Q: The target is the ribosomal processing cysteine protease Prp from Oscillospiraceae: MICADFFRNEHDRLVGFRITGHAGYADYGEDVCCASVSSAVMLTANTVTEAFKIKADVAVEENEIILRLENDSSEEGDKLILGLLTHLYFLAEEFSGRIKVTVRDN

The starting binder is this nanobody: EVQLVESGGGLVQPGGSLRLSCAASGYTVSTWTNGWYRQAPGKGREFVAAIDTQGFTDYADSVKGRFTISRDNSKNTVYLQMNSLRAEDTAVYYCAAEYYPYDLKRYWGQGTQVTVSS

Folding the sequences together gives this model.
């Protein structure tokens, strides 16, 4: 199961995310779900750092991708992260039971 | 207009059980994320439990294995089953609802007092 945690600050702006886990036990469907999530996460991270030149800390490990905006007042960063939240929310409905999307206080 | 009304609080002995109810109106509980928070005297409000639209649950570490969040869609009601209660569980318990990604605002109930004392 993939866990997608999104962090909001005291002003209700999105300031980061943490994507962890692996799709559950499924021989064929797991690759598509994991690939769809990973592609969307990397597109978002690259758009933030490379296309928009927004300062962010990005960490990529074996089963974990973290992005944290350096400045939590970035309106563009907030909207780009909201795009990922929205996309993964709808993927979670399509891959029922495979993706957990949560908004947490930072 | 979203409204949340908590009930079921009270005085209970350590090791006892209590079930809180949150009657929701103005939205359908199955289409929102619903949660429980608590606030002890002199402390900030802290997360207790949540259940999302898919039925995934999340718990604070301090309550895992003792508390269970659930919902009854036919009654539009969210529950918190609290077992093995401890003195440190004493707090006002608040029901909360969220409609992300469409709205990141949290909607709150009035709270219900839970007191765990000998």
């Amino acid at each position: 199961m993939i866990c997608a945690d999104f962090f909001r600050n005291e002003h209700d702006r999105l300031v980061g995310f943490r994507i962890t886990g692996h799709a559950g036990y499924a021989d064929y469907g797991e690759d598509v779900c994991c690939a769809s999530v990973s592609s969307a996460v990397m597109l978002t991270a690259n758009t933030v750092t490379e296309a928009f030149k927004i300062k962010a800390d990005v960490a990529v490990e074996e089963n974990e991708i973290i992005l944290r905006l350096e400045n939590d007042s970035s309106e563009e960063g907030d909207k780009l992260i909201l795009g990922l939240l929205t996309h993964l929310y709808f993927l979670a409905e399509e891959f029922s039971g495979r993706i957990k999307v949560t908004v947490r206080d930072n | 207009e979203v409204q949340l009304v908590e009930s079921g609080g009270g005085l209970v002995q350590p090791g006892g059980s209590l079930r809180l109810s949150c009657a929701a109106s103005g939205y359908t509980v199955s289409t929102w994320t619903n949660g429980w928070y608590r606030q002890a005297p002199g402390k900030g409000r802290e997360f207790v439990a949540a259940i999302d639209t898919q039925g995934f649950t999340d718990y604070a570490d301090s309550v895992k294995g003792r508390f269970t969040i659930s919902r009854d869609n036919s009654k539009n009601t969210v529950y918190l089953q609290m077992n093995s209660l401890r003195a440190e569980d004493t707090a006002v318990y608040y029901c909360a609802a969220e409609y992300y990604p469409y709205d990141l605002k949290r909607y709150w109930g009035q709270g219900t007092q839970v007191t765990v004392s000998s």

A: All structures and binding effects discussed here are computed predictions, not laboratory measurements.

Q: What would you expect Asp52Thr + Tyr100Leu + Arg106Glu in the binder to do to binding?

A: Probably weaken it greatly. Asp52 only grazes the target, but Tyr100 hydrogen-bonds to the backbone of target Val101, and Arg106 forms a salt bridge with target Asp105. Glutamate might repel that aspartate, but the variant has no reliable pose, and no single mutation can be blamed.

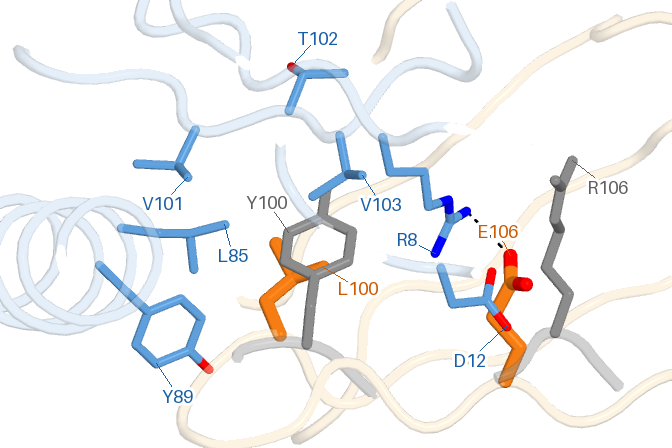
Tyr100Leu and Arg106Glu near target Arg8, Leu85 and Val101, with old side chains gray, new ones orange and target residues blue. These views use one predicted model apiece and draw its polar contacts as dashes; a bond that most other predictions lack is treated as absent in the text.

Q: Is binding impaired by Gln54Trp?

A: Yes, it is predicted to be. In CDR2, Gln54 hydrogen-bonds to the target backbone at Gly97 and Ile99. Tryptophan lies against target Tyr89, Ala92 and Glu93, but that packing apparently cannot make up for the lost bonds.

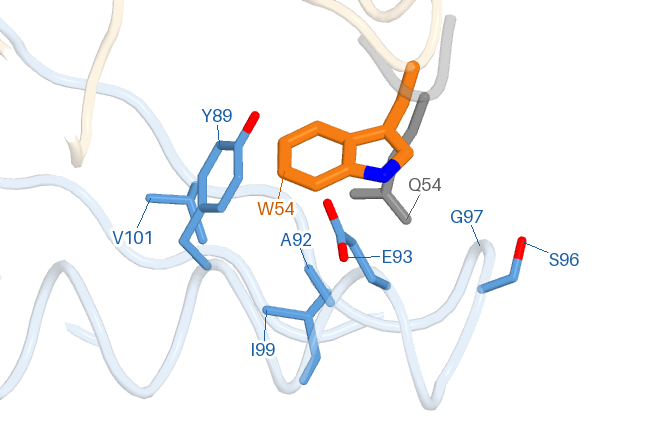
Gln54Trp beside target Tyr89, Ala92, Glu93, Gly97 and Ile99.

Q: With Tyr100Leu alone, does the binder become less sticky?

A: No, it is predicted to be stickier, and this becomes the working design. The CDR3 tyrosine touches target Leu85, Thr102 and Val103. Leucine keeps Val103, gives up the Val101 bond, and meets target Tyr89 through packing and a backbone hydrogen bond. Binder Thr53 also bonds to Tyr89, while Gln54 loses its Gly97 bond. The smaller side chain may let the loop settle against Tyr89.

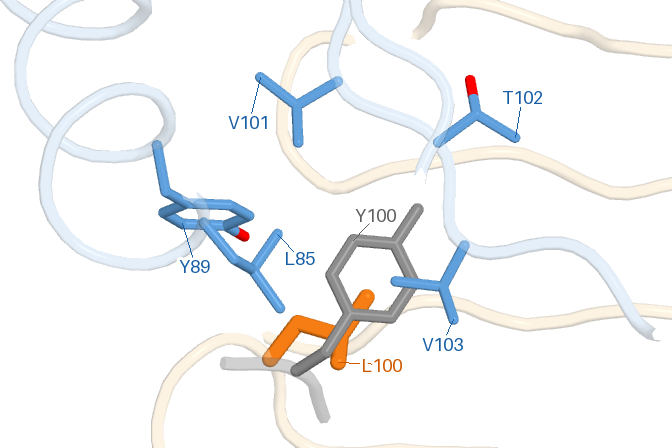
Tyr100Leu among target Leu85, Tyr89 and Val103.

Q: Up, down or flat: how does Glu98Trp affect binding?

A: Down, in the prediction. A salt bridge with target Arg8 gives way to packing against it. Binder Tyr37, in the framework, gains hydrogen bonds to target Arg8 and Asp105, but Gln54, Phe56 and Thr57 in CDR2 lose contacts, which may outweigh the gain. Glu98 stays.

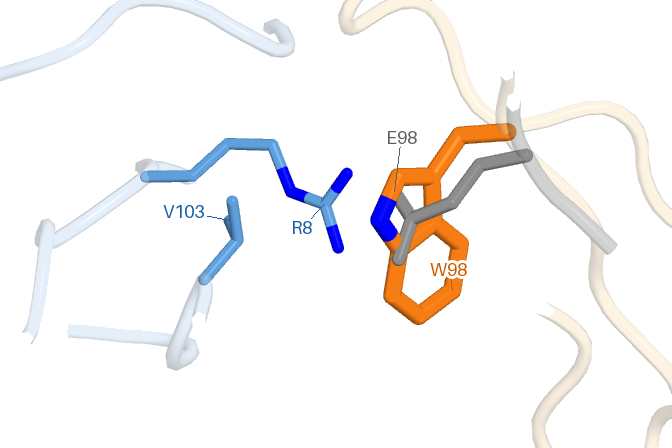
Glu98Trp near target Arg8 and Val103.

Q: Might Gln54Asn be expected to bind more poorly?

A: Yes, much poorer binding is expected. Glutamine rests against target Ala92 and bonds to the Ile99 backbone, whereas asparagine only brushes Ala92. The amide is the same but the side chain is a carbon shorter, so reach seems to matter.

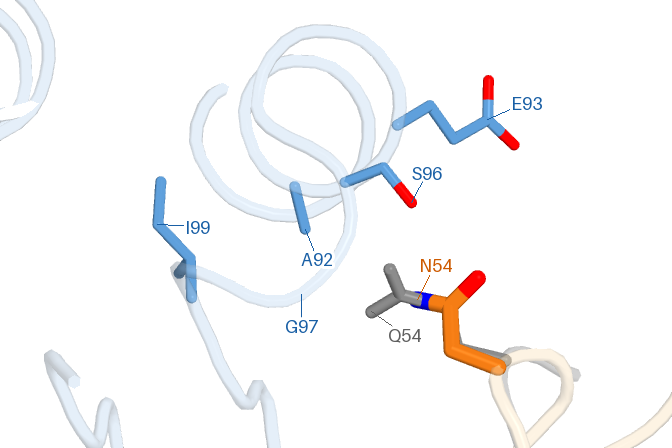
Gln54Asn near target Ala92 and Ile99.

Q: Is Gln54Asp + Pro101Leu + Arg106Asp a help, a hindrance or neither?

A: A major predicted hindrance. It replaces the glutamine that reaches target Ile99, a proline nestled against target Thr86, Tyr89 and Phe90, and an arginine paired with target Asp12 and Asp105. Charge repulsion is plausible, but the variant cannot be placed with confidence and the effects cannot be separated.

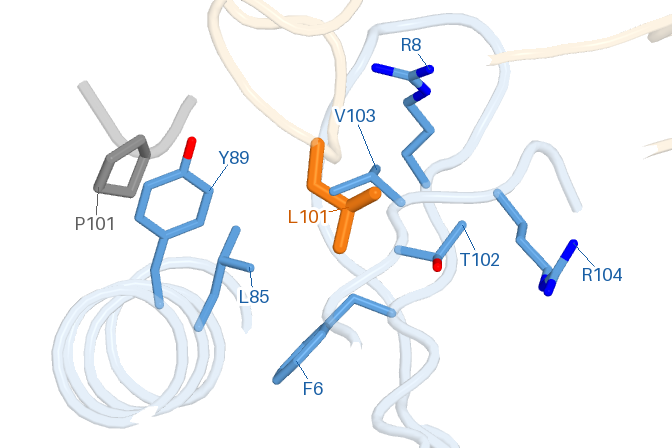
Pro101Leu, laid onto the earlier design's pose, near target Leu85 and Tyr89.

Q: What should Glu98Trp + Tyr99Lys + Leu104Gly do to binding strength?

A: Probably strengthen it, so all three join the working design. Trp98 packs against target Arg8, and binder Tyr37 again bonds to Arg8 and Asp105. Position 99 has no lasting contact before or after. Gly104 gives up leucine's packing with target Leu14 and Val103 and just grazes Asp12. The pose shifts, and binder Thr53, Gln54 and Phe56 lose contacts. Since Glu98Trp alone is unfavorable, its companions matter; perhaps glycine lets CDR3 rearrange.

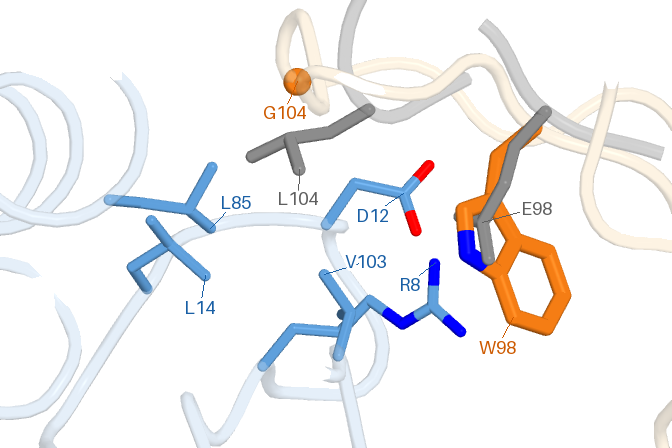
Leu104Gly and Glu98Trp near target Arg8, Asp12, Leu14 and Val103.

Q: Does Asp52Glu + Tyr102Arg + Lys105Arg impair binding?

A: Yes, severely, as modelled. In the shifted pose, Asp52 forms a salt bridge with target Lys100, while Tyr102 sits among target Arg8, Leu14, Leu85 and Val103 and bonds to the Asp12 backbone. Their replacements hardly reach the target, and position 105 stays peripheral. Added packing by binder Leu100 and Pro101 apparently cannot compensate.

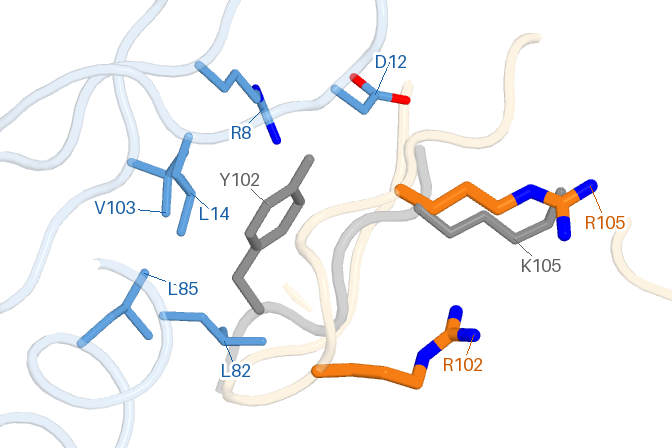
Tyr102Arg and Lys105Arg near target Arg8, Asp12, Leu14 and Leu82.

Q: Does Leu100Val make the binder less sticky?

A: No, it is computed to be stickier, and valine is carried forward. Both residues lean on target Tyr89. Binder Tyr102 gains packing with target Asp12, while binder Phe56 loses contact with target Lys100. The compact valine may help the neighboring loop fit, though its own contacts don't explain the gain.

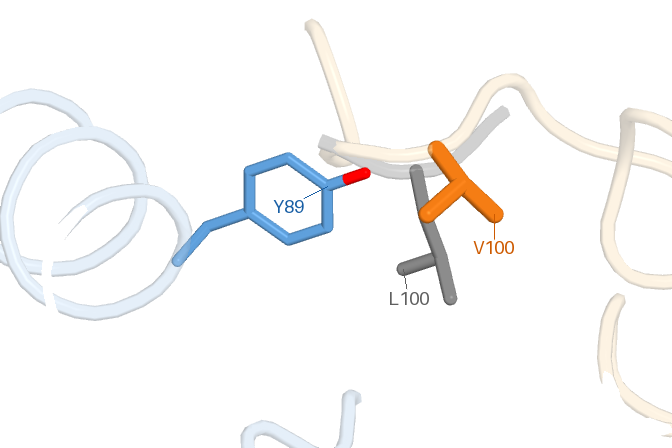
Leu100Val beside target Tyr89.

Q: Does binding go up, go down or stay flat with Gly104Glu?

A: Sharply down, by prediction. Glycine lightly touches target Asp12 and Leu82. Glutamate could crowd the loop, restrict its backbone or repel Asp12, but there is no dependable pose to show which.

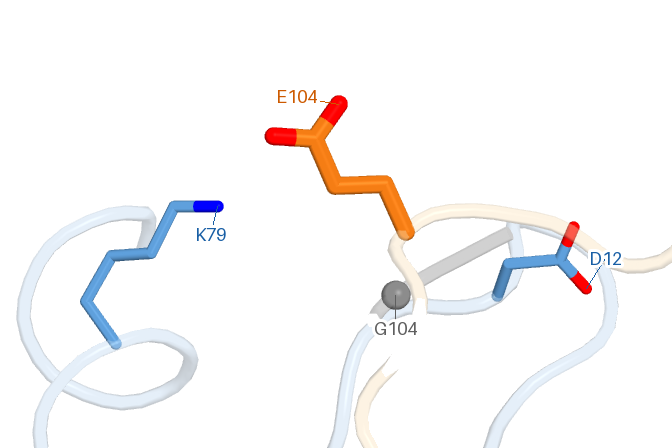
Gly104Glu, laid onto the earlier design's pose, near target Asp12 and Lys79.

Q: Might Tyr102Trp bind more poorly?

A: Yes, far poorer binding is expected. The pose changes, and tryptophan lies along the target's helical face at Leu82, Leu85, Thr86, Tyr89 and Phe90. Tyrosine's contacts with target Arg8, Asp12, Leu14 and Val103 disappear. That site seems to suit a smaller ring with a hydroxyl group.

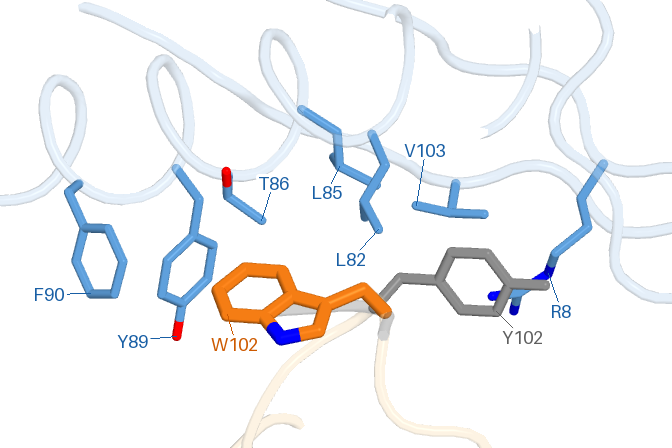
Tyr102Trp among target Arg8, Leu82, Leu85, Tyr89 and Phe90.

Q: What is your verdict on Asp52Phe + Pro101Ala + Asp103Gly: help, hindrance or neither?

A: A large hindrance, the predictions say. This step removes the acid paired with target Lys100, the proline against target Tyr89 and an aspartate that merely skims target Leu82. Losing proline and adding glycine might loosen CDR3, but without a trustworthy pose the cause stays open.

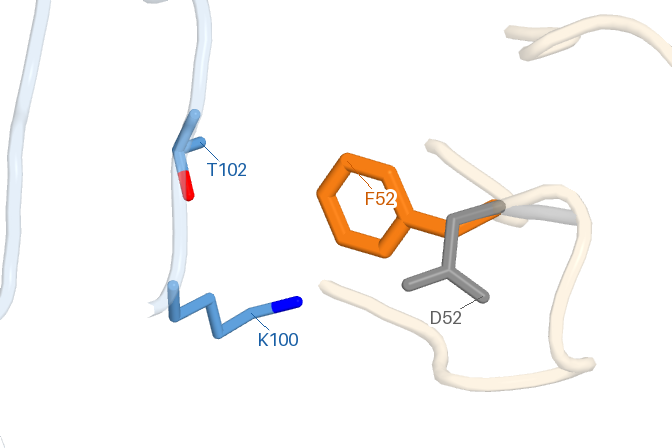
Asp52Phe, laid onto the earlier design's pose, near target Lys100 and Thr102.

Q: What would you expect from the reversal Trp98Glu?

A: Probably weaker binding. The salt bridge with target Arg8 returns, but binder Asp52 loses its bridge to target Lys100, and binder Tyr102 its packing with target Asp12. Glutamate is preferred in the earlier design and tryptophan in this one, so the choice appears to depend on the surrounding loop.

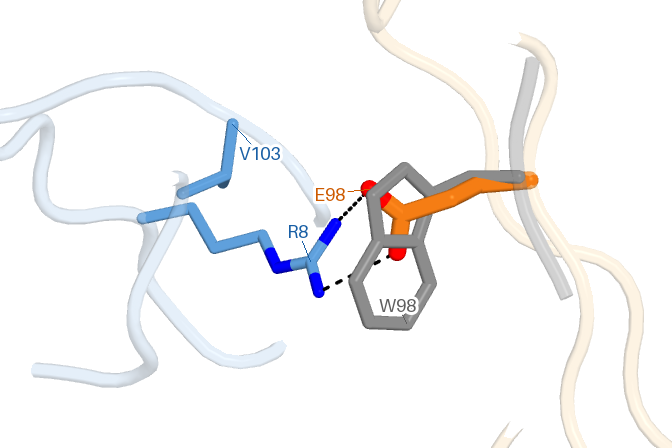
Trp98Glu near target Arg8 and Val103.

Q: Is binding impaired by Lys105Arg alone?

A: No, it is predicted to be roughly preserved, and the working design keeps lysine. Either positive side chain only brushes target Asp12. This suggests that the earlier loss involving Lys105Arg comes from Asp52Glu, Tyr102Arg or both.

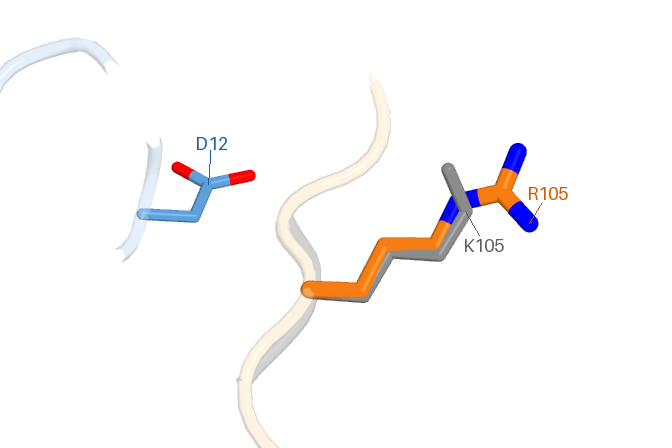
Lys105Arg beside target Asp12.

Q: With Pro101Leu alone, does the binder become less sticky?

A: Yes, much less sticky in the prediction. Proline rests against target Tyr89, while the leucine variant finds no convincing pose. Leucine is also hydrophobic, so proline's compact shape or its restraint on the backbone probably matters.

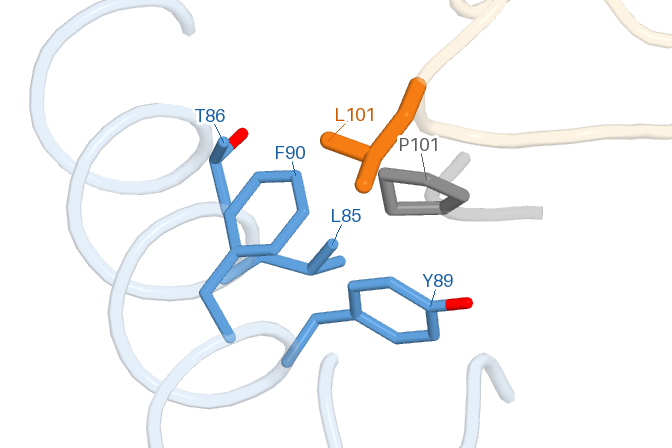
Pro101Leu, laid onto the earlier design's pose, near target Thr86, Tyr89 and Phe90.

Q: Might Trp98Gln + Tyr102Glu + Asp103Met be expected to bind more poorly?

A: Yes, it should bind far more poorly. Both aromatic rings that meet target Arg8 are removed, and an acid replaces the tyrosine beside target Asp12, Leu14 and Val103, likely a poor setting for negative charge. Asp103 has little contact to lose. No reliable pose emerges to confirm this reading.

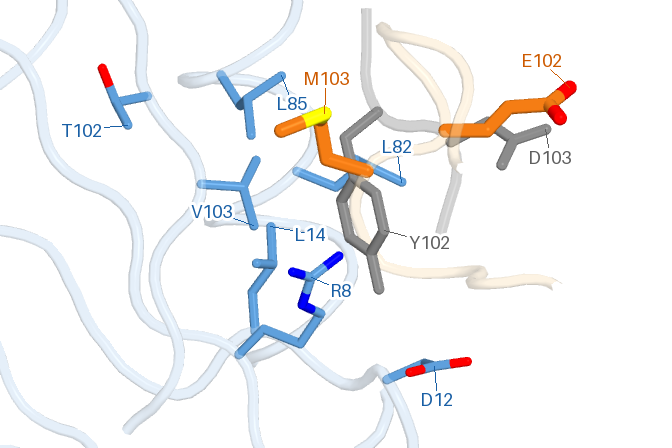
Tyr102Glu and Asp103Met, laid onto the earlier design's pose, near target Arg8, Asp12, Leu14 and Leu82.

Q: Which design comes out best overall?

A: The one carrying Glu98Trp + Tyr99Lys + Tyr100Val + Leu104Gly, with a confidently modelled interface and far better predicted binding than the start: EVQLVESGGGLVQPGGSLRLSCAASGYTVSTWTNGWYRQAPGKGREFVAAIDTQGFTDYADSVKGRFTISRDNSKNTVYLQMNSLRAEDTAVYYCAAWKVPYDGKRYWGQGTQVTVSS

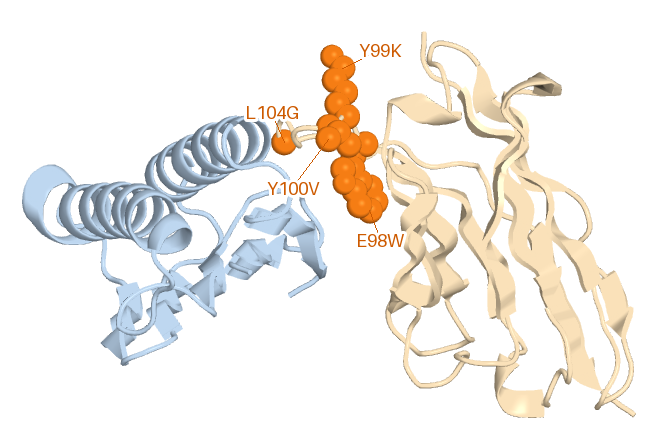
The whole final complex, with the target pale blue, the binder pale orange and side chains that differ from the start as orange spheres.

Q: What does this target want from a binder?

A: The predictions favor a CDR3 built around Tyr102, which fits among target Arg8, Leu14, Leu85 and Val103 and bonds to the Asp12 backbone. They also favor compact Val100 and Pro101 against target Tyr89 and, alongside Lys99 and Gly104, Trp98 against target Arg8. Around this core, binder Asp52 and Asp58 pair with target Lys100 and Arg104 respectively, binder Arg106 pairs with target Asp12 and Asp105, and binder Tyr37 hydrogen-bonds to target Arg8 and Asp105, though none of these is mutated alone.

They disfavor leucine at binder position 101, tryptophan at 102, glutamate at 104 and, at least in the earlier pose, tryptophan or asparagine at 54. Making 106 acidic also looks risky, although that evidence comes only from combined mutations.